# Side-chain changes in a minibinder against a bacterial PIN domain protein

The starting design was a 64-residue minibinder that laid two helices against a largely helical surface of its target, a bacterial PIN domain-containing protein. All structures and effects on binding described here were predicted by computation, and none was measured.

Target sequence: MVIKELRGKTAGLATMIFIYHLEDHPKYVAATEKLFDGIEHGSCRAVTSILTLIELLIKPKREGNLIAVSDYRDLILTFPNLTVMDVDLRVSDIASDLRARYKIRMPDAIQLATAMTGGAQHFITNDDGLKKVKDINIILLDEFPLP

Starting design: MTREERKEARAELRREHWRFLRKNRREVRALLESPDGDPEAIAALERRHASVSAEFFRRYNALA

In silico complex, binder last:
Amino acid sequence: MVIKELRGKTAGLATMIFIYHLEDHPKYVAATEKLFDGIEHGSCRAVTSILTLIELLIKPKREGNLIAVSDYRDLILTFPNLTVMDVDLRVSDIASDLRARYKIRMPDAIQLATAMTGGAQHFITNDDGLKKVKDINIILLDEFPLP
Amino acid sequence: MTREERKEARAELRREHWRFLRKNRREVRALLESPDGDPEAIAALERRHASVSAEFFRRYNALA
Repeated sequence: MVIKELRGKTAGLATMIFIYHLEDHPKYVAATEKLFDGIEHGSCRAVTSILTLIELLIKPKREGNLIAVSDYRDLILTFPNLTVMDVDLRVSDIASDLRARYKIRMPDAIQLATAMTGGAQHFITNDDGLKKVKDINIILLDEFPLP
Repeated sequence: MTREERKEARAELRREHWRFLRKNRREVRALLESPDGDPEAIAALERRHASVSAEFFRRYNALA
């Protein structure tokens, strides 16, 4: 059970977690709904990089959809038990180290570094290529129990 | 309303709000892709969506 494994813990969230949730992804939305419900009620805490917000806003801005831009921003920044972290000097230092050691993409390195800086024990992603990163426990959305 | 009931009401309101935004984006995209695009239809959609969004924020404030 996804919430049970995360109970009392902090999880880093990759950007795609939010995208699947916002776009009602047919395969993953059931898992993201349980995850965000657990975060909402405080069963676990979450952290993500400000890059998540940058990436989420690109499509609605291209569409001129000012309501979605405003509401996405407000919902993400006010979501209970979710912290959106800046890319500061500590995150930058850790991200560059991760990218140098694992040859992962820079957005992934920043999200992982953010999770580590935020005290996360787990990092949740859809990218099984990140399993090679040993600095934090990687959980794939495919590992969540589905009904 | 108890504290637990208010917390659950806020959670349900957020789920409703996400559902609205999914619908909003689908409707906006459909109008942008329509070969018969009507500027008045786009403006009317934007006004309706702004009204719905404002109501969500009034309801959040009522549950604060």

The binder's first helix supplied most of the interface. Near its beginning, R14 and R15 formed salt bridges with target E40 and D37. In the middle, W18 rested against target H21, L22, L75 and I76, and farther along, R25 paired with target E23 and E63. The second helix reached target D71 through S53 and F57. Each step was compared with the reference, the best design up to that point.

1. Mutating E to P at position 8, R to K at position 29 and F to W at position 57 was disfavored by the calculation. P8 lost the hydrogen bond to target H41, and K29 lost the salt bridge to target E63. On the second helix, W57 hydrogen-bonded to target D71 and lay against D74 and L75. The lost polar contacts, or proline's tendency to disturb helices, may have outweighed that gain.

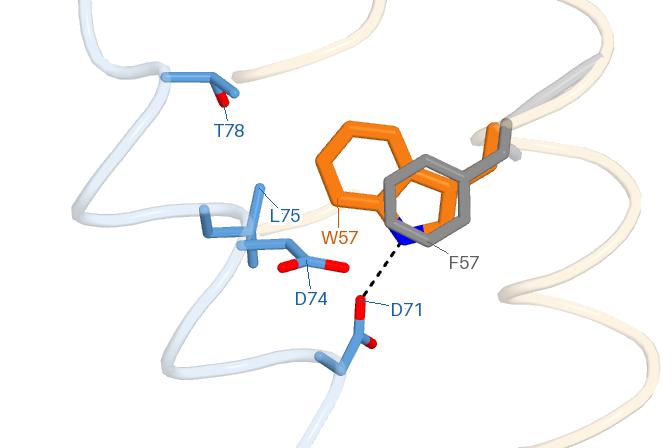
F to W at position 57 is shown near target D71, D74 and L75, with the old side chain gray, the new one orange and target residues blue. Here and below, any dashes link polar atoms that lie close in one sampled model; the description keeps to bonds found in a majority of the models.

2. The calculation disfavored the combination of K to V at position 7, H to F at position 17 and W to M at position 18. V7 stayed beside target H41, and F17 beside target D71 and L75, but neither side chain could hydrogen-bond as before. M18 kept target H21 and L22 while losing L75 and I76, and binder L21 lost contact with target D71 and Y72. The middle of the interface appeared looser, although no single mutation could be blamed.

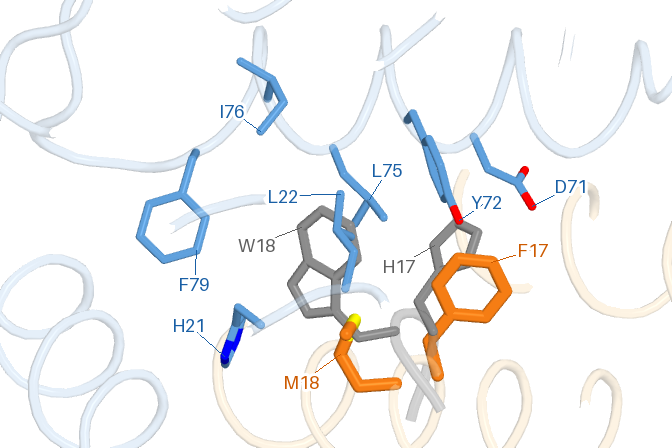
W to M at position 18 and H to F at position 17 appear with target H21, L22, D71 and L75.

3. Together, K to V at position 7, W to I at position 18 and R to A at position 22 were favored, and this design became the reference. V7 lay against target E40 and H41, while the smaller I18 retained target H21, L22 and L75. A22 sat against target E23, giving up arginine's hydrogen bond to the H21 backbone and its salt bridge to E33. Binder R19 took over that bridge. Smaller side chains may have let the helix settle better, but their contributions were not separated.

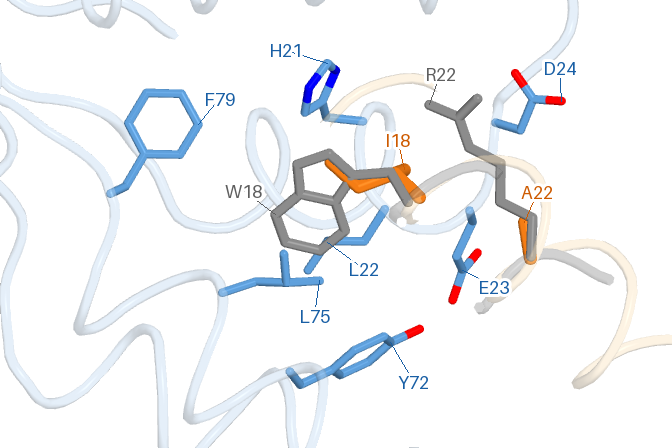
W to I at position 18 and R to A at position 22 appear with target H21, L22, E23 and L75.

4. Changing V to H at position 7 left the prediction about the same. H7 kept contact with target H41 but not E40, whose salt bridge passed from binder R14 to R10. The exchange seemed roughly even, and V7 remained.

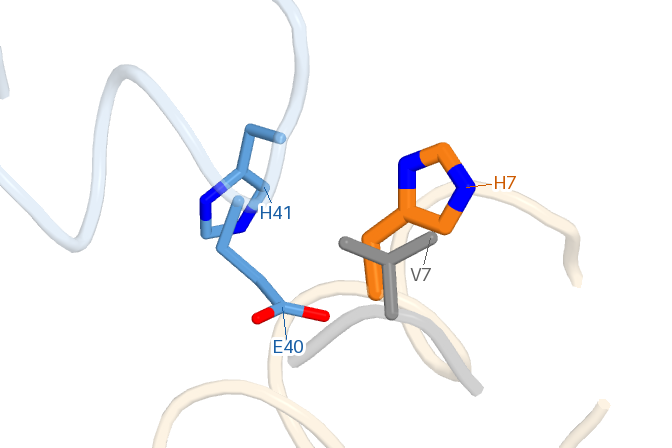
V to H at position 7 is drawn beside target E40 and H41.

5. R to I at position 25 was strongly disfavored. Arginine, late in the first helix, had bridged target E23 and E63 and hydrogen-bonded to Y72. Isoleucine offered only nonpolar contact with target A68 and Y72. Its short, branched side chain probably reached too little of the site to repay the lost polar interactions.

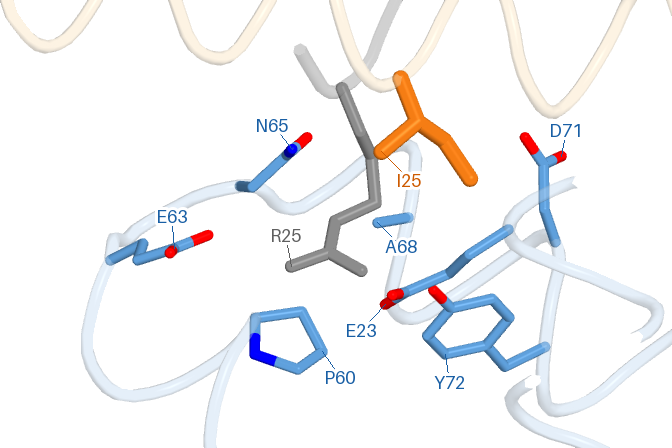
R to I at position 25 is shown among target E23, E63, A68 and Y72.

6. R to K at position 25 was also disfavored by a large margin. Lysine preserved the charge, the salt bridge to target E23 and the hydrogen bond to Y72, but lost E63 and A68. Positive charge alone was therefore insufficient, perhaps because a single amino group could not span two carboxylates as arginine's broad guanidinium group had.

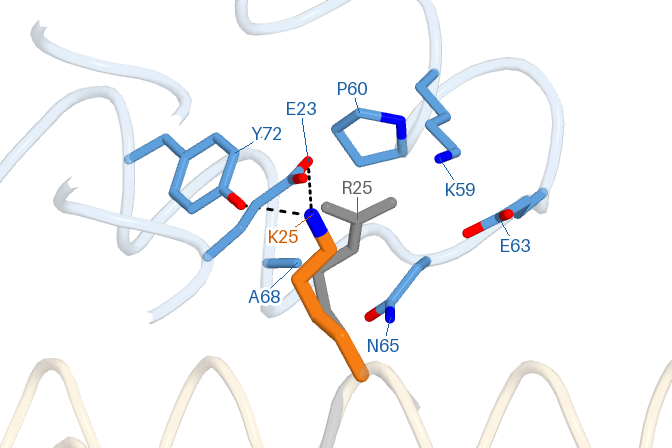
R to K at position 25 is shown among target E23, K59, E63 and Y72.

7. The calculation favored V to H at position 28, which was carried forward. Valine had only grazed N65 in a target loop, whereas the larger histidine ring rested against it, plausibly a better match for a polar amide. Elsewhere, binder R10 gained a salt bridge to target E40, and binder H17 lost its hydrogen bond to target D71, so the benefit may not have been purely local.

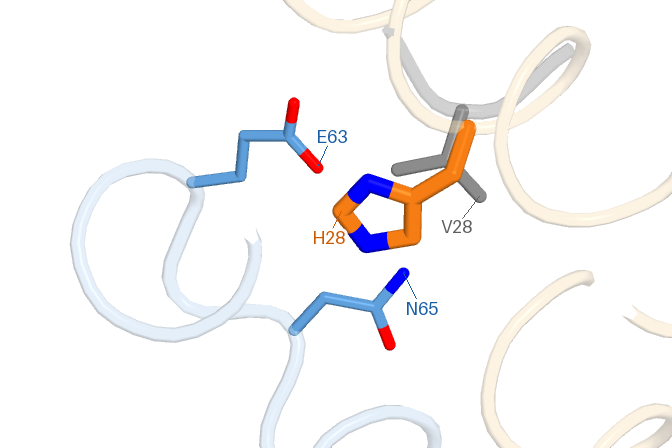
V to H at position 28 appears with target E63 and N65.

8. E to S at position 8 made no appreciable difference and was not retained. Serine hydrogen-bonded to target H41 as glutamate had, suggesting that this contact did not require a negative charge.

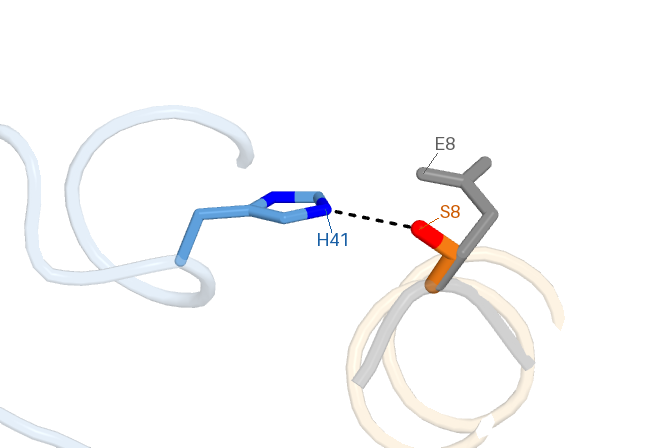
E to S at position 8 is drawn beside target H41.

9. The calculation was indifferent to R to Y at position 29, so arginine stayed. The salt bridge to target E63 gave way to tyrosine lying against the same residue, which apparently served about as well.

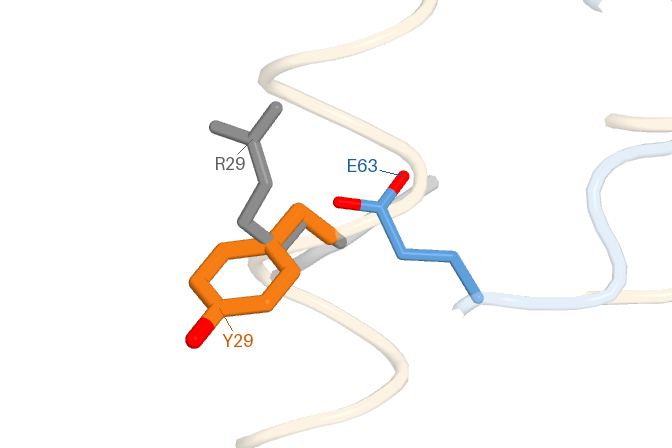
R to Y at position 29 is drawn beside target E63.

10. A step combining E to F at position 8, I to T at position 18 and R to K at position 29 was disfavored. F8 lost the hydrogen bond to target H41 and K29 the salt bridge to target E63, each leaving only a glancing contact. T18 still met target H21 and L22, but brought a hydroxyl group to a fairly nonpolar patch. Any of these could have contributed.

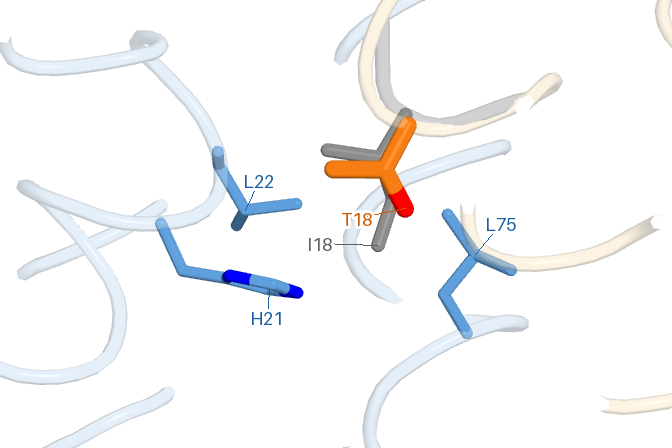
I to T at position 18 is shown with target H21, L22 and L75.

11. The calculation disfavored V to S at position 7, R to L at position 14 and R to N at position 15, introduced together. S7 scarcely reached target E40 and H41. L14 kept target F79 but lost P80 and the salt bridge to E40, while N15 replaced the salt bridge to target D37 with a hydrogen bond. Removing positive charge opposite this acidic stretch was a likely cost, though it was not tested alone.

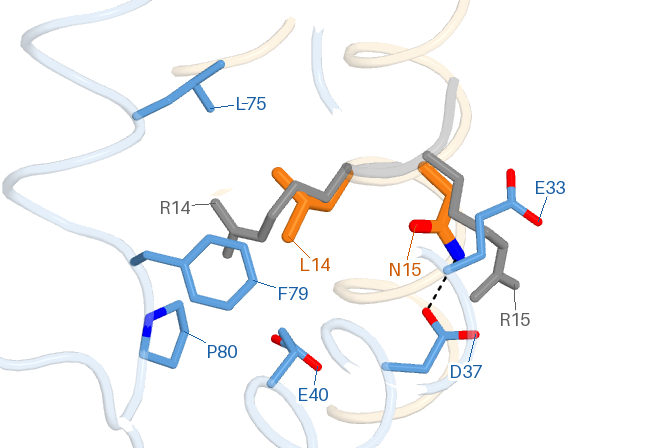
R to L at position 14 and R to N at position 15 appear with target D37, E40, F79 and P80.

12. R to M at position 25 was favored and entered the reference. Methionine gave up the salt bridges to target E23 and E63 and the hydrogen bond to Y72, yet stayed against A68 and Y72 and also reached P60. Binder H17 regained its hydrogen bond to target D71, and binder L21 its contact with target A68. A long, flexible, nonpolar chain may have filled this site better than isoleucine, without lysine's cost of partly burying a charge, although those were tested before H28 was present. Binder R29 approached the like-charged target K59 with all three replacements, so that did not explain their differences.

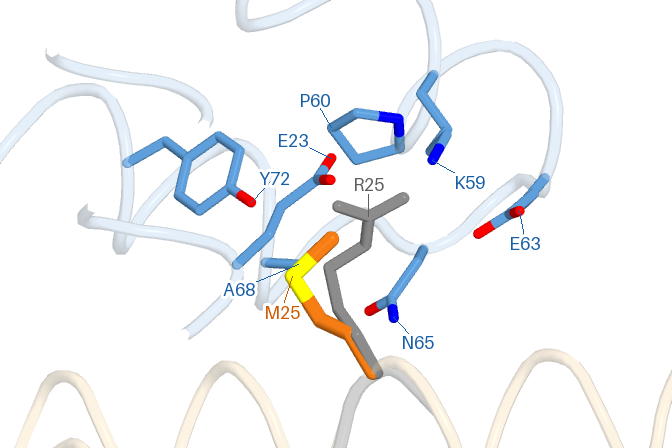
R to M at position 25 is shown among target P60, A68 and Y72.

13. A to V at position 11, E to Q at position 12 and E to Q at position 46 were jointly neutral. V11 extended alanine's contact with target E40 to D37 and H41. Binder position 12 still had no lasting partner, and Q46 on the second helix hydrogen-bonded to the backbone of target G64. The contacts did not explain the lack of gain, and the reference stood.

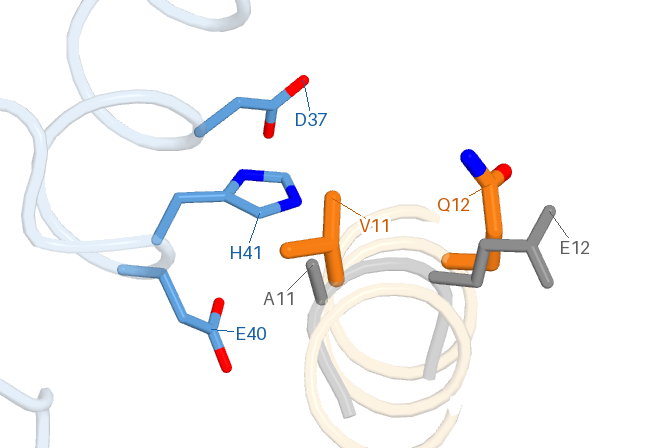
A to V at position 11 and E to Q at position 12 appear with target D37, E40 and H41.

14. With A to V at position 11, E to D at position 55 and A to L at position 64, the prediction again hardly moved, and none was kept. V11 touched target D37 as well as E40. Binder position 55, in the second helix, and position 64, at the chain's end, made no consistent target contact before or after.

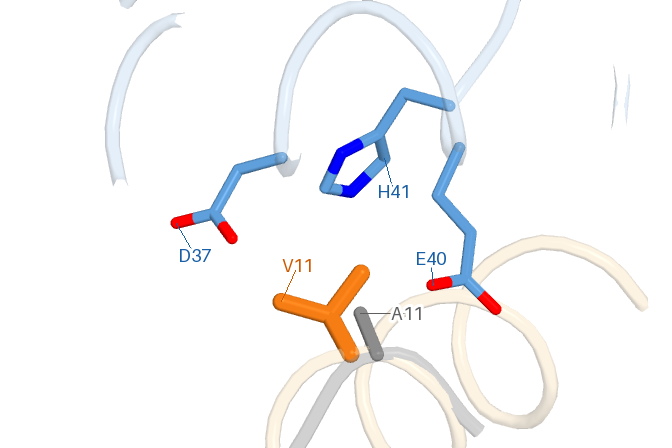
A to V at position 11 is drawn with target D37, E40 and H41.

15. H to M at position 49 was neither favored nor disfavored, and histidine remained. On the second helix, methionine kept target I67 but lost A68 and the hydrogen bond to D71. That bond seemed dispensable, or was offset by a new contact between binder F57 and target L75.

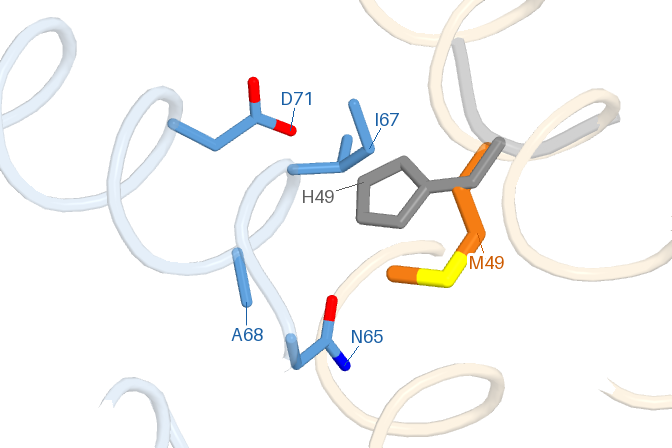
H to M at position 49 is shown with target I67, A68 and D71.

16. Combining A to V at position 11, H to F at position 17 and H to M at position 49 roughly matched the reference without replacing it. Both histidines' hydrogen bonds to target D71 disappeared. However, F17 lay against target D71 and L75, V11 added target D37 and H41, and binder F56 and F57 reached target L75. Broader packing may have balanced the polar losses.

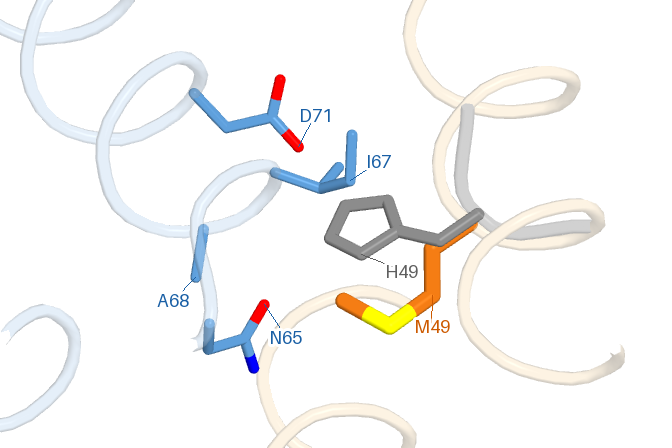
H to M at position 49 appears among target N65, I67, A68 and D71.

17. V to D at position 7, A to F at position 22 and L to F at position 32 were together strongly disfavored. The original residues had contacted target E40 and H41, E23, and E63, respectively. The variant could not be placed reliably on the target, so its contacts were unknown. Repulsion between binder D7 and target E40, or crowding by either phenylalanine, remained conjecture.

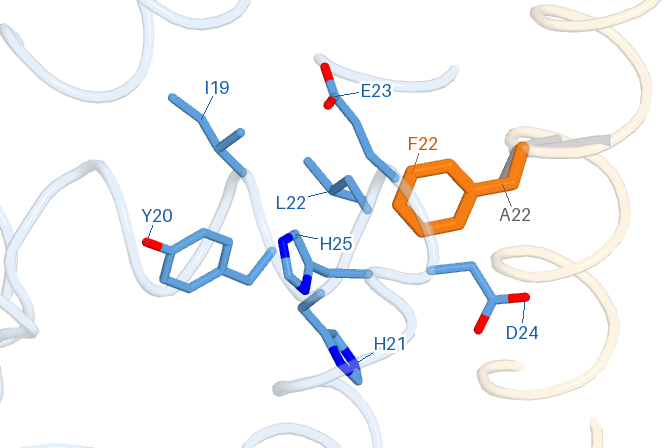
A to F at position 22 is overlaid on the reference's pose, near target H21, L22, E23 and D24.

The best design was the one reached in step 12, which the calculation strongly favored over the start and modelled with a confident interface. It carried K to V at position 7, W to I at position 18, R to A at position 22, R to M at position 25 and V to H at position 28.

Final design: MTREERVEARAELRREHIRFLAKNMREHRALLESPDGDPEAIAALERRHASVSAEFFRRYNALA

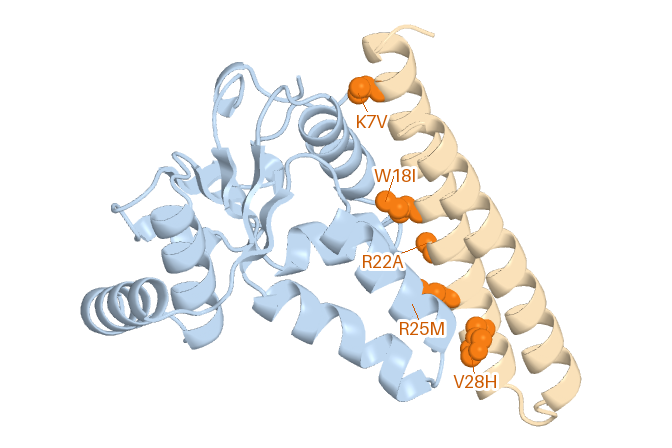
The whole final complex is shown with the target pale blue, the binder pale orange and the side chains that differ from the start as orange spheres.

Overall, the predictions favored a binder whose first helix matched successive patches of the target. Arginines at binder positions 10, 14, 15 and 19 complemented target E40, D37 and E33. In the middle, the preferred combination set nonpolar I18 against target H21 and L22, L21 against target A68 and Y72, and small A22 against target E23. The clearest single-mutation gains came from long, flexible methionine at position 25, reaching target P60, and a histidine ring at position 28, against target N65. On the second helix, H49, S53 and F57 added contacts around target D71 and D74.

Binder positions 7, 8, 11, 29 and 49 tolerated some substitutions without predicted benefit. The calculation argued most directly against isoleucine or lysine at position 25. With less certainty, because the mutations came in groups, it also disfavored removing the arginines at positions 14 and 15, proline or phenylalanine at 8, methionine or threonine at 18, lysine at 29, and an acid at 7 combined with bulky rings at 22 and 32.